Mutations in a nanobody directed at an OmpA family protein

A proline in a surface loop, preceded by two aspartates and a valine, marks the site examined here on an OmpA family protein from Cytophagales. The target sequence may represent one domain of the protein, and the binder is a nanobody (VHH) of 119 residues. All structures and binding outcomes come from computational prediction, and none is an experimental measurement.

Target: MADKEAAVNALKQKVSEALLNFKENDLTVEVKNGKVYVSLAEQLLFNSGSTVVDSKGAEALKKLAQVLKDNQDVNIVVEGHTDDVPISGNNKYLKDNWDLSVLRATSIVRILTNNGASPERVTAAGKGEFSPKASNENAEGRRENRRTEIILTPKLDELFQILETN

Starting binder: QVQLVESGGGLVQAGGSLRLSCGASGTILSKATNGWYRQASGKQRELVASINTYGKTFYADSVKGRFTISRDNAKNTVYLQMNSLKPEDTAVYYCKALQRDEYGKIAYWGQGTQVTVSS

Structure prediction before any mutation:
Amino acid sequence: MADKEAAVNALKQKVSEALLNFKENDLTVEVKNGKVYVSLAEQLLFNSGSTVVDSKGAEALKKLAQVLKDNQDVNIVVEGHTDDVPISGNNKYLKDNWDLSVLRATSIVRILTNNGASPERVTAAGKGEFSPKASNENAEGRRENRRTEIILTPKLDELFQILETN
Amino acid sequence: QVQLVESGGGLVQAGGSLRLSCGASGTILSKATNGWYRQASGKQRELVASINTYGKTFYADSVKGRFTISRDNAKNTVYLQMNSLKPEDTAVYYCKALQRDEYGKIAYWGQGTQVTVSS
Repeated sequence: MADKEAAVNALKQKVSEALLNFKENDLTVEVKNGKVYVSLAEQLLFNSGSTVVDSKGAEALKKLAQVLKDNQDVNIVVEGHTDDVPISGNNKYLKDNWDLSVLRATSIVRILTNNGASPERVTAAGKGEFSPKASNENAEGRRENRRTEIILTPKLDELFQILETN
Repeated sequence: QVQLVESGGGLVQAGGSLRLSCGASGTILSKATNGWYRQASGKQRELVASINTYGKTFYADSVKGRFTISRDNAKNTVYLQMNSLKPEDTAVYYCKALQRDEYGKIAYWGQGTQVTVSS
């Protein structure tokens, strides 16, 4: 509806302005299907294969968290993605790209919630290698797939529908 | 130390068959994407076939229908069955294991095995 579209565009604008100092290859903000997608590249957030957020990644997440603190009517999904290159190692808690994507999402959730995003509106999820946005056949596409998507949905439910009919 | 060793190369008449093997030590091939590459004299190395950790295969158009990649996890070995061989298949064939460790992306190569197809 028009009010939902306005809320989404306003949210996108606030997020974009908070994150202006980050390069397009590191971070993008766009609207899709009534949601704001903040896509953060692996090179901004993590070393290869790591679940620990780098200092520059933490800076971006803290700025996003402030926007989310100031905009309480937003549901937050943190969705980890990998390329199709298998991981190796003896860590029984990090066996594959499913584990990598989920554990990266939880690391990001901890930063957001430690910096003001209320936990009850946050979901951590991993997609492994199975939701690519580019071809895994070349290095550029694999780089695009190594990302975290933070998906922001305004809480404009059936109450808005009721108000519209009156 | 990771080591990949190819075997099964040799001289074969056109139309014949060969089976290449790639044995590994120091890594588990079922936890890597495994590939066969070839390099003809004076040409660039090209991907021939690959198999990922889920068993999904890829073949170059030039070999599709003639070559089959497979993996025996118990023997930690990757195979390339080459049928209906042509003189243009003549090359050094290399085994590759691709996986990312805690320090970054790592690719391991074998030393290669020569395949020569006579007309």

Numbering is sequential along each chain and follows no antibody scheme. In the starting model, CDR3 runs along the target loop from Asp83 to Ser88, while CDR1 and CDR2 meet the target's Pro86 and Phe130. Each step mutates the baseline, the best design up to that point, and is compared with it.

Step 1. Q99L replaces the binder's Gln99, in CDR3, which rests against target Ser88. The mutation sharply lowers predicted affinity and is discarded. The model finds no reliable binding pose. Leucine is similar in size but lacks the amide, so a polar side chain may be the better neighbour for this serine.

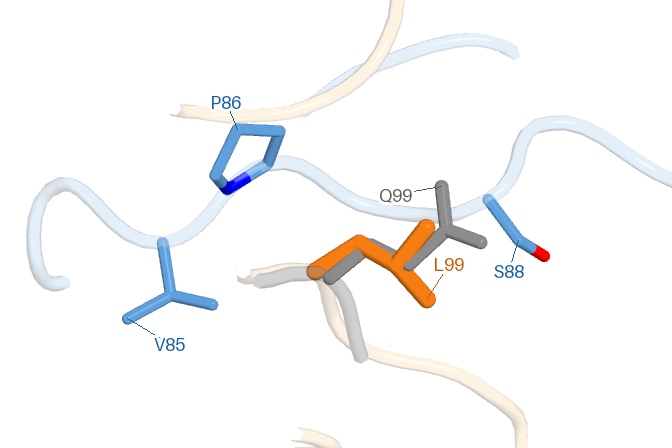
Q99L is shown beside target Val85, Pro86 and Ser88, with the old side chain gray, the new one orange and the target's residues blue. Each close-up shows one of several predicted models, with close polar atoms joined by dashes; the discussion ignores those that don't recur across predictions.

Step 2. R100Y changes the binder's Arg100, in CDR3, which forms a salt bridge with target Asp83, packs against Val85 and Ile87, and lies near the like-charged Arg146. Its backbone hydrogen-bonds to Pro86 and Ser88. Carrying R100Y, the binder is severely impaired in predicted binding, and the baseline stands. No dependable pose emerges. The starting interface has little other polar anchoring, which may make the salt bridge hard to spare at this stage.

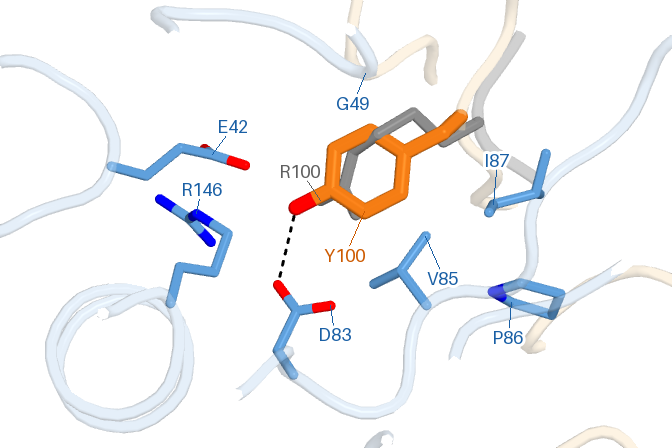
R100Y is shown with target Asp83, Val85, Pro86, Ile87 and Arg146.

Step 3. Y54R substitutes the binder's Tyr54, in CDR2, whose ring lies against target Phe130. If Y54R is introduced, the computed verdict is a large impairment, so tyrosine stays. The variant cannot be placed with confidence. A flexible, charged side chain is probably a poor substitute for an aromatic ring against phenylalanine.

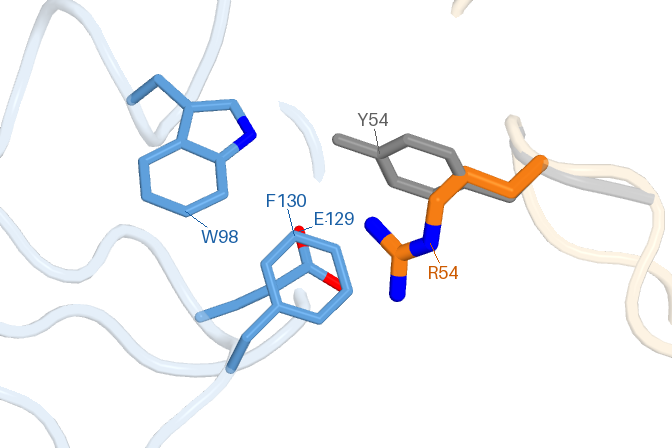
Y54R, laid onto the earlier design's pose, is shown with target Trp98, Glu129 and Phe130.

Step 4. T33D alters the binder's Thr33, in CDR1, which contacts target Pro86. Predicted affinity falls steeply, and the mutation is dropped. The model settles on no trustworthy pose. Aspartate gives up threonine's methyl group and brings negative charge toward target Asp84, where repulsion is plausible.

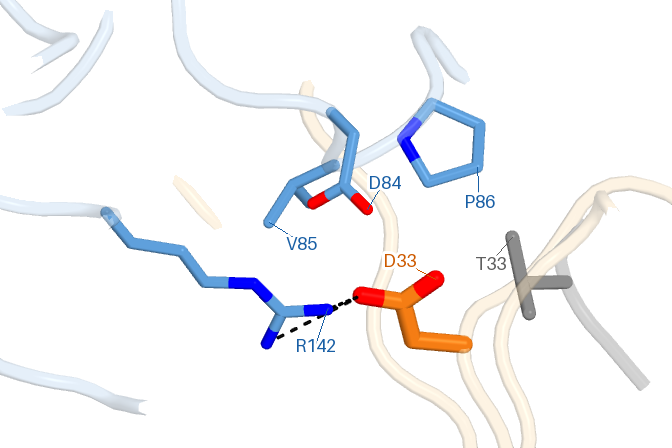
T33D is shown with target Asp84, Val85, Pro86 and Arg142.

Step 5. T33R replaces the same threonine beside target Pro86. With T33R, the binder is improved in predicted binding and becomes the baseline. Arg33 packs against target Asp84 and Glu137, forms salt bridges with both and hydrogen-bonds to the backbone of Asn136, although it also approaches the positive Arg142. In CDR2, Ser50 gains a hydrogen bond to target Glu137, Asn52 gains one to Asp84, and Tyr54 now contacts Glu129. A long cationic side chain appears to tie together acidic residues from two separate target loops.

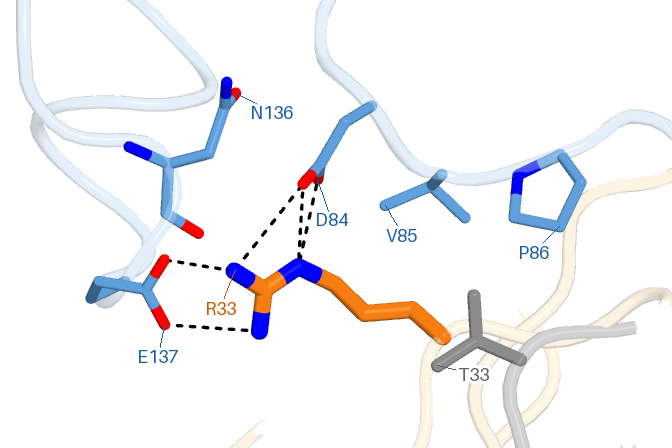
T33R is shown with target Asp84, Val85, Pro86, Asn136 and Glu137.

Step 6. R33Y and L98V are made together. The binder's Arg33 bridges target Asp84 and Glu137, and its Leu98, in CDR3, packs against Val85. The computed verdict is a large impairment, and neither mutation is kept. No convincing pose remains. Tyrosine cannot form the salt bridges, and the shorter valine may fall short of Val85, but the two effects cannot be separated.

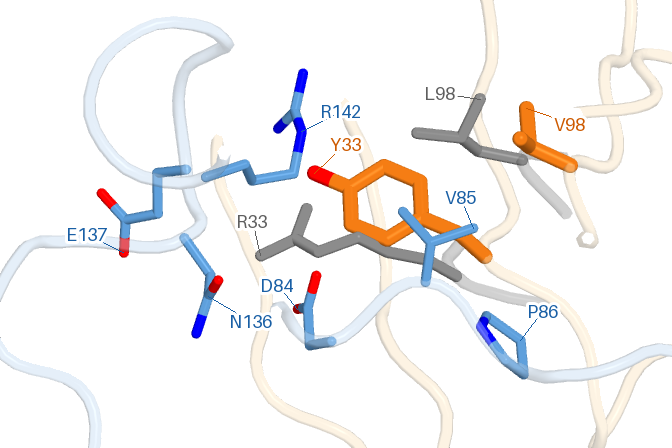
R33Y and L98V are shown with target Asp84, Val85, Pro86, Asn136, Glu137 and Arg142.

Step 7. R100Y is now applied to the baseline containing Arg33. Here the binder's Arg100 keeps its salt bridge to target Asp83 and also hydrogen-bonds to Ser48 and the Val85 backbone. The mutation lowers predicted affinity and is not retained. This time a pose persists: Tyr100 hydrogen-bonds to Asp83 and Arg146, packs against Asp83, Val85 and Ile87, and keeps the backbone pairing with Pro86 and Ser88. These contacts apparently do not repay the lost salt bridge in this setting, though the anchor at Arg33 may explain why the cost is smaller than in step 2.

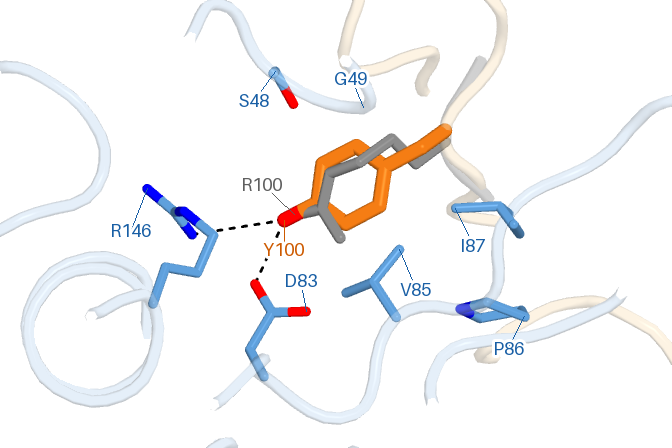
R100Y is shown with target Ser48, Asp83, Val85, Pro86, Ile87 and Arg146.

Step 8. R33K and R100L together replace the binder's arginines that pair with target Asp84 and Glu137 and with Asp83, respectively. Carrying both, the binder is essentially unchanged in predicted binding, so the baseline stays. Lys33 preserves the salt bridges to Asp84 and Glu137. Leu100 packs against target Gly49 and Ile87 with its backbone bonds intact, while the binder's Lys105 takes over the salt bridge to Asp83 and contacts Val85. Conserved charge at position 33 and compensation by Lys105 may account for the tie, although neither mutation is tested alone.

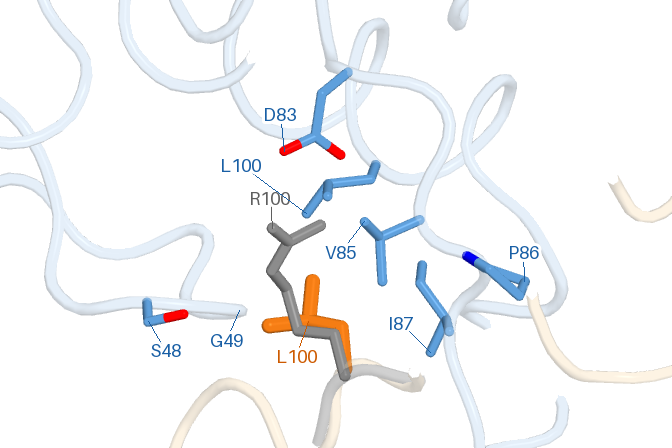
R100L is shown with the target's Ser48, Gly49, Asp83, Val85, Pro86 and Ile87.

Step 9. A32Y is combined with R100Y. The binder's Ala32, in CDR1, only grazes target Pro86, while Arg100 holds its salt bridge to Asp83. The computed verdict is improvement, and both mutations enter the baseline. Tyr100 makes much the same contacts as in step 7 and also packs against Arg146, while Tyr32 still only grazes Pro86. Since R100Y alone is unfavorable on the same baseline, A32Y makes the difference in this pairing. Its contacts do not explain why, though an influence on the shape of the binder's loops is possible.

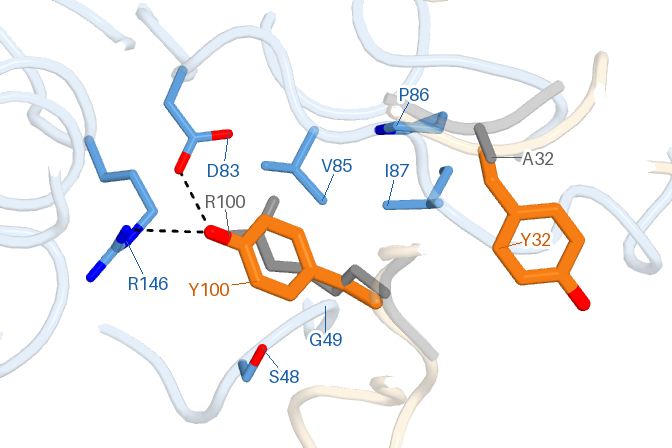
R100Y and A32Y are shown with target Ser48, Asp83, Val85, Pro86, Ile87 and Arg146.

Step 10. D101V changes the binder's Asp101, in CDR3, which has marginal contact with target Ser48, Gly49 and Ser88. The mutation reduces predicted affinity, and aspartate is retained. Val101 makes similarly faint contact with the two serines, so the interface offers little explanation. Aspartate may better suit the CDR3 turn or its polar surroundings.

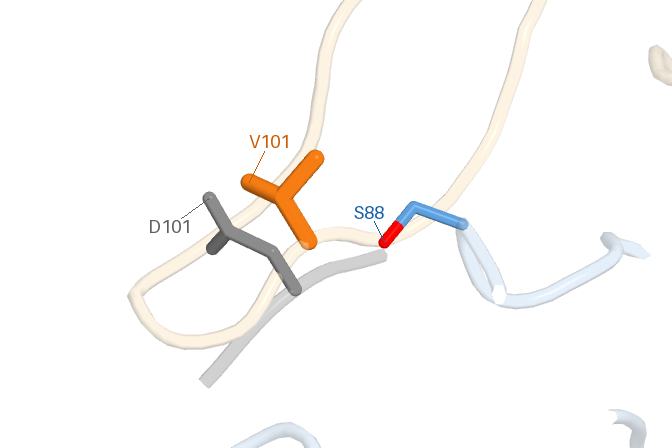
D101V is shown with target Ser88.

Step 11. K105L replaces the binder's Lys105, in CDR3, which in this baseline just brushes target Ser48. With K105L, the binder is improved in predicted binding and becomes the baseline. Leu105 lightly touches target Val85. Elsewhere, Arg33 is no longer close to Arg142, and Tyr100 stops packing against Arg146. Lys105 lies near one or the other of these target arginines in earlier models, so removing its charge may help, but the small direct contact does not establish a cause.

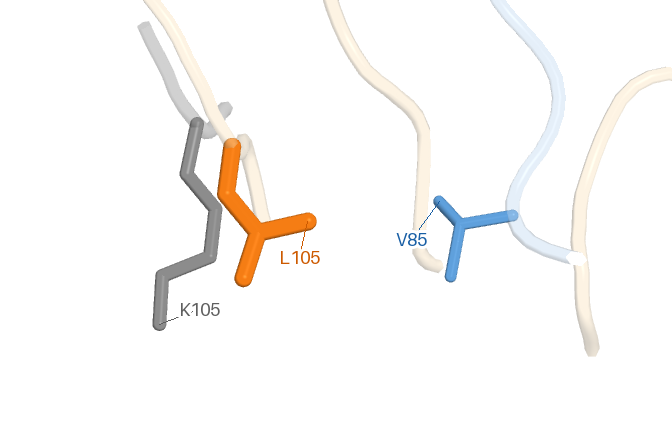
K105L is shown with target Val85.

Step 12. R33Q replaces the binder's Arg33, still salt-bridged to target Asp84 and Glu137. If R33Q is introduced, the computed verdict is a large impairment, so arginine stays. The model yields no reliable pose. Glutamine can donate hydrogen bonds but is shorter and neutral. Taken with the lysine variant, this suggests that the interface now depends on a long, positive side chain here.

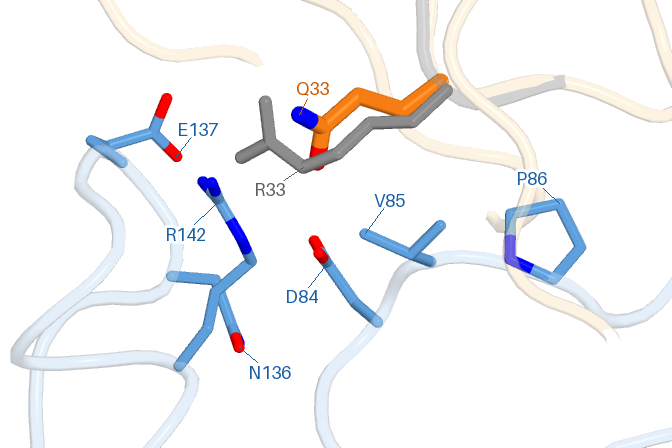
R33Q, laid onto the earlier design's pose, is shown with target Asp84, Val85, Pro86, Asn136, Glu137 and Arg142.

Step 13. S50R enlarges the binder's Ser50, in CDR2, which hydrogen-bonds to target Glu137. Predicted affinity drops sharply, and the mutation is discarded. Arg50 forms salt bridges with Asp84 and Glu137, but Arg33 loses Glu137 and again lies near target Arg142. The binder's Asn52 switches from Asp84 to Glu129, and Tyr54 gains a hydrogen bond to target Trp98. The new arginine seems to compete with Arg33 for the same acids and to disturb the surrounding network.

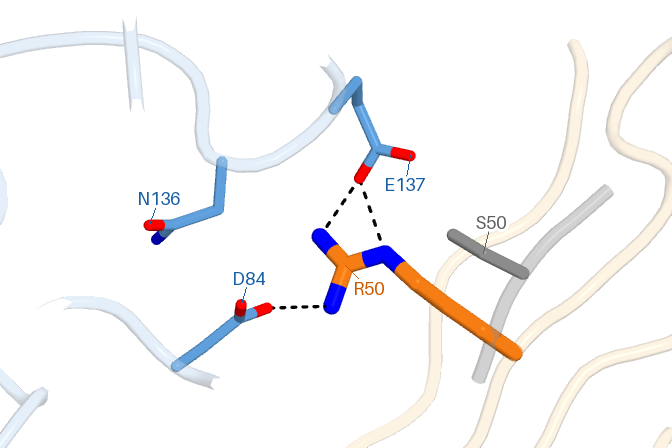
S50R is shown with target Asp84, Asn136 and Glu137.

Step 14. A107E alters the binder's Ala107, a CDR3 residue without persistent target contact. Carrying A107E, the binder is about unchanged in predicted binding, and the baseline stands. Glu107 also stays clear of the target, while Arg33 picks up contact with target Asn136. The position probably tolerates the charge because it lies outside the interface.

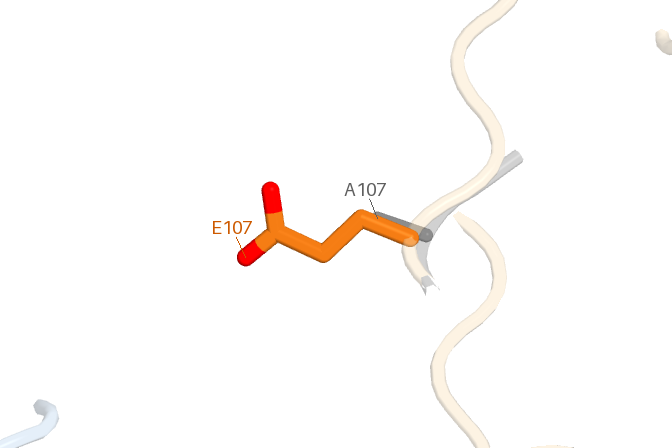
A107E is shown with no target residue close enough to be drawn.

Step 15. Y32F removes the hydroxyl from the binder's Tyr32, which skims target Pro86. The computed verdict is no appreciable change, and tyrosine is kept. Phe32 touches Pro86 just as lightly, and the binder's Gln99 loses its packing against that proline. Whatever position 32 contributes seems to need no hydroxyl.

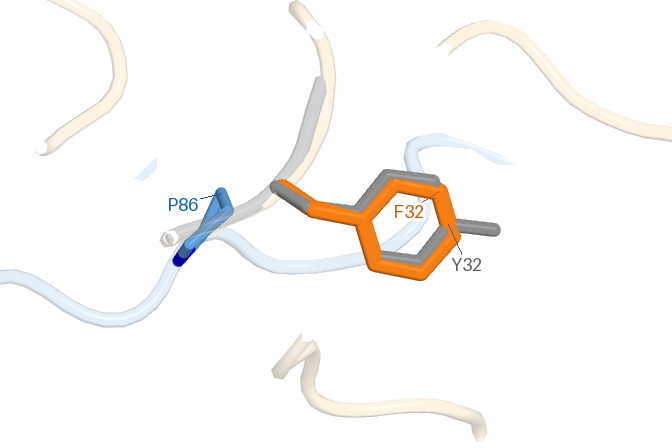
Y32F is shown with target Pro86.

Step 16. N52R replaces the binder's Asn52, in CDR2, which hydrogen-bonds to target Asp84. The mutation lowers predicted affinity and is not adopted. Arg52 forms salt bridges with Asp84 and Glu137, while Arg33 comes close to target Arg142 and Gln99 loses its packing on Pro86. As in step 13, a second arginine probably crowds an acidic patch that Arg33 already serves.

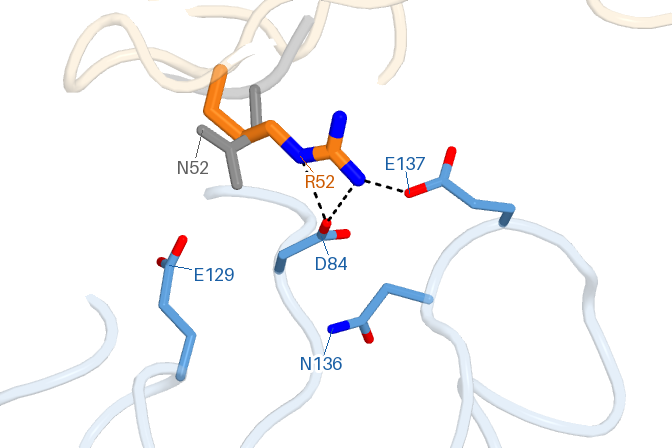
N52R is shown with target Asp84, Glu129, Asn136 and Glu137.

The best design overall is the one from step 11, carrying A32Y, T33R, R100Y and K105L. Its predicted binding is far better than that of the starting binder, and its modelled interface is of moderate confidence.

Final binder: QVQLVESGGGLVQAGGSLRLSCGASGTILSKYRNGWYRQASGKQRELVASINTYGKTFYADSVKGRFTISRDNAKNTVYLQMNSLKPEDTAVYYCKALQYDEYGLIAYWGQGTQVTVSS

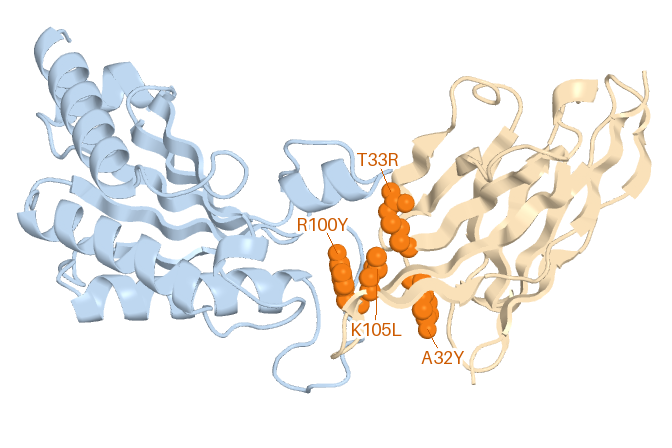
The final complex is shown with the target pale blue, the binder pale orange and the side chains that differ from the start as orange spheres.

Against this target, the predictions favor a single long cation at binder position 33 to bridge target Asp84 and Glu137. Arginine is the best-supported choice, and lysine appears workable. Small polar residues, Ser50 and Asn52, hydrogen-bond to the same acids, while Leu47 and Phe58 pack against Glu137. Thr53 meets target Pro86, and the aromatic Tyr54 covers Glu129 and Phe130.

Along the target's proline loop, the models favor the nonpolar Leu98 against Val85, the polar Gln99 against Pro86 and Ser88, and backbone pairing from position 100 to those same two residues. Tyr100, which hydrogen-bonds to target Asp83 and Arg146, comes out ahead only when accompanied by an aromatic residue at position 32. In that setting, leucine is preferred to lysine at position 105. The predictions argue against an acid at position 33 or the loss of its positive charge, additional arginines at 50, 52 or 54, and aliphatic replacements for Gln99 or Asp101.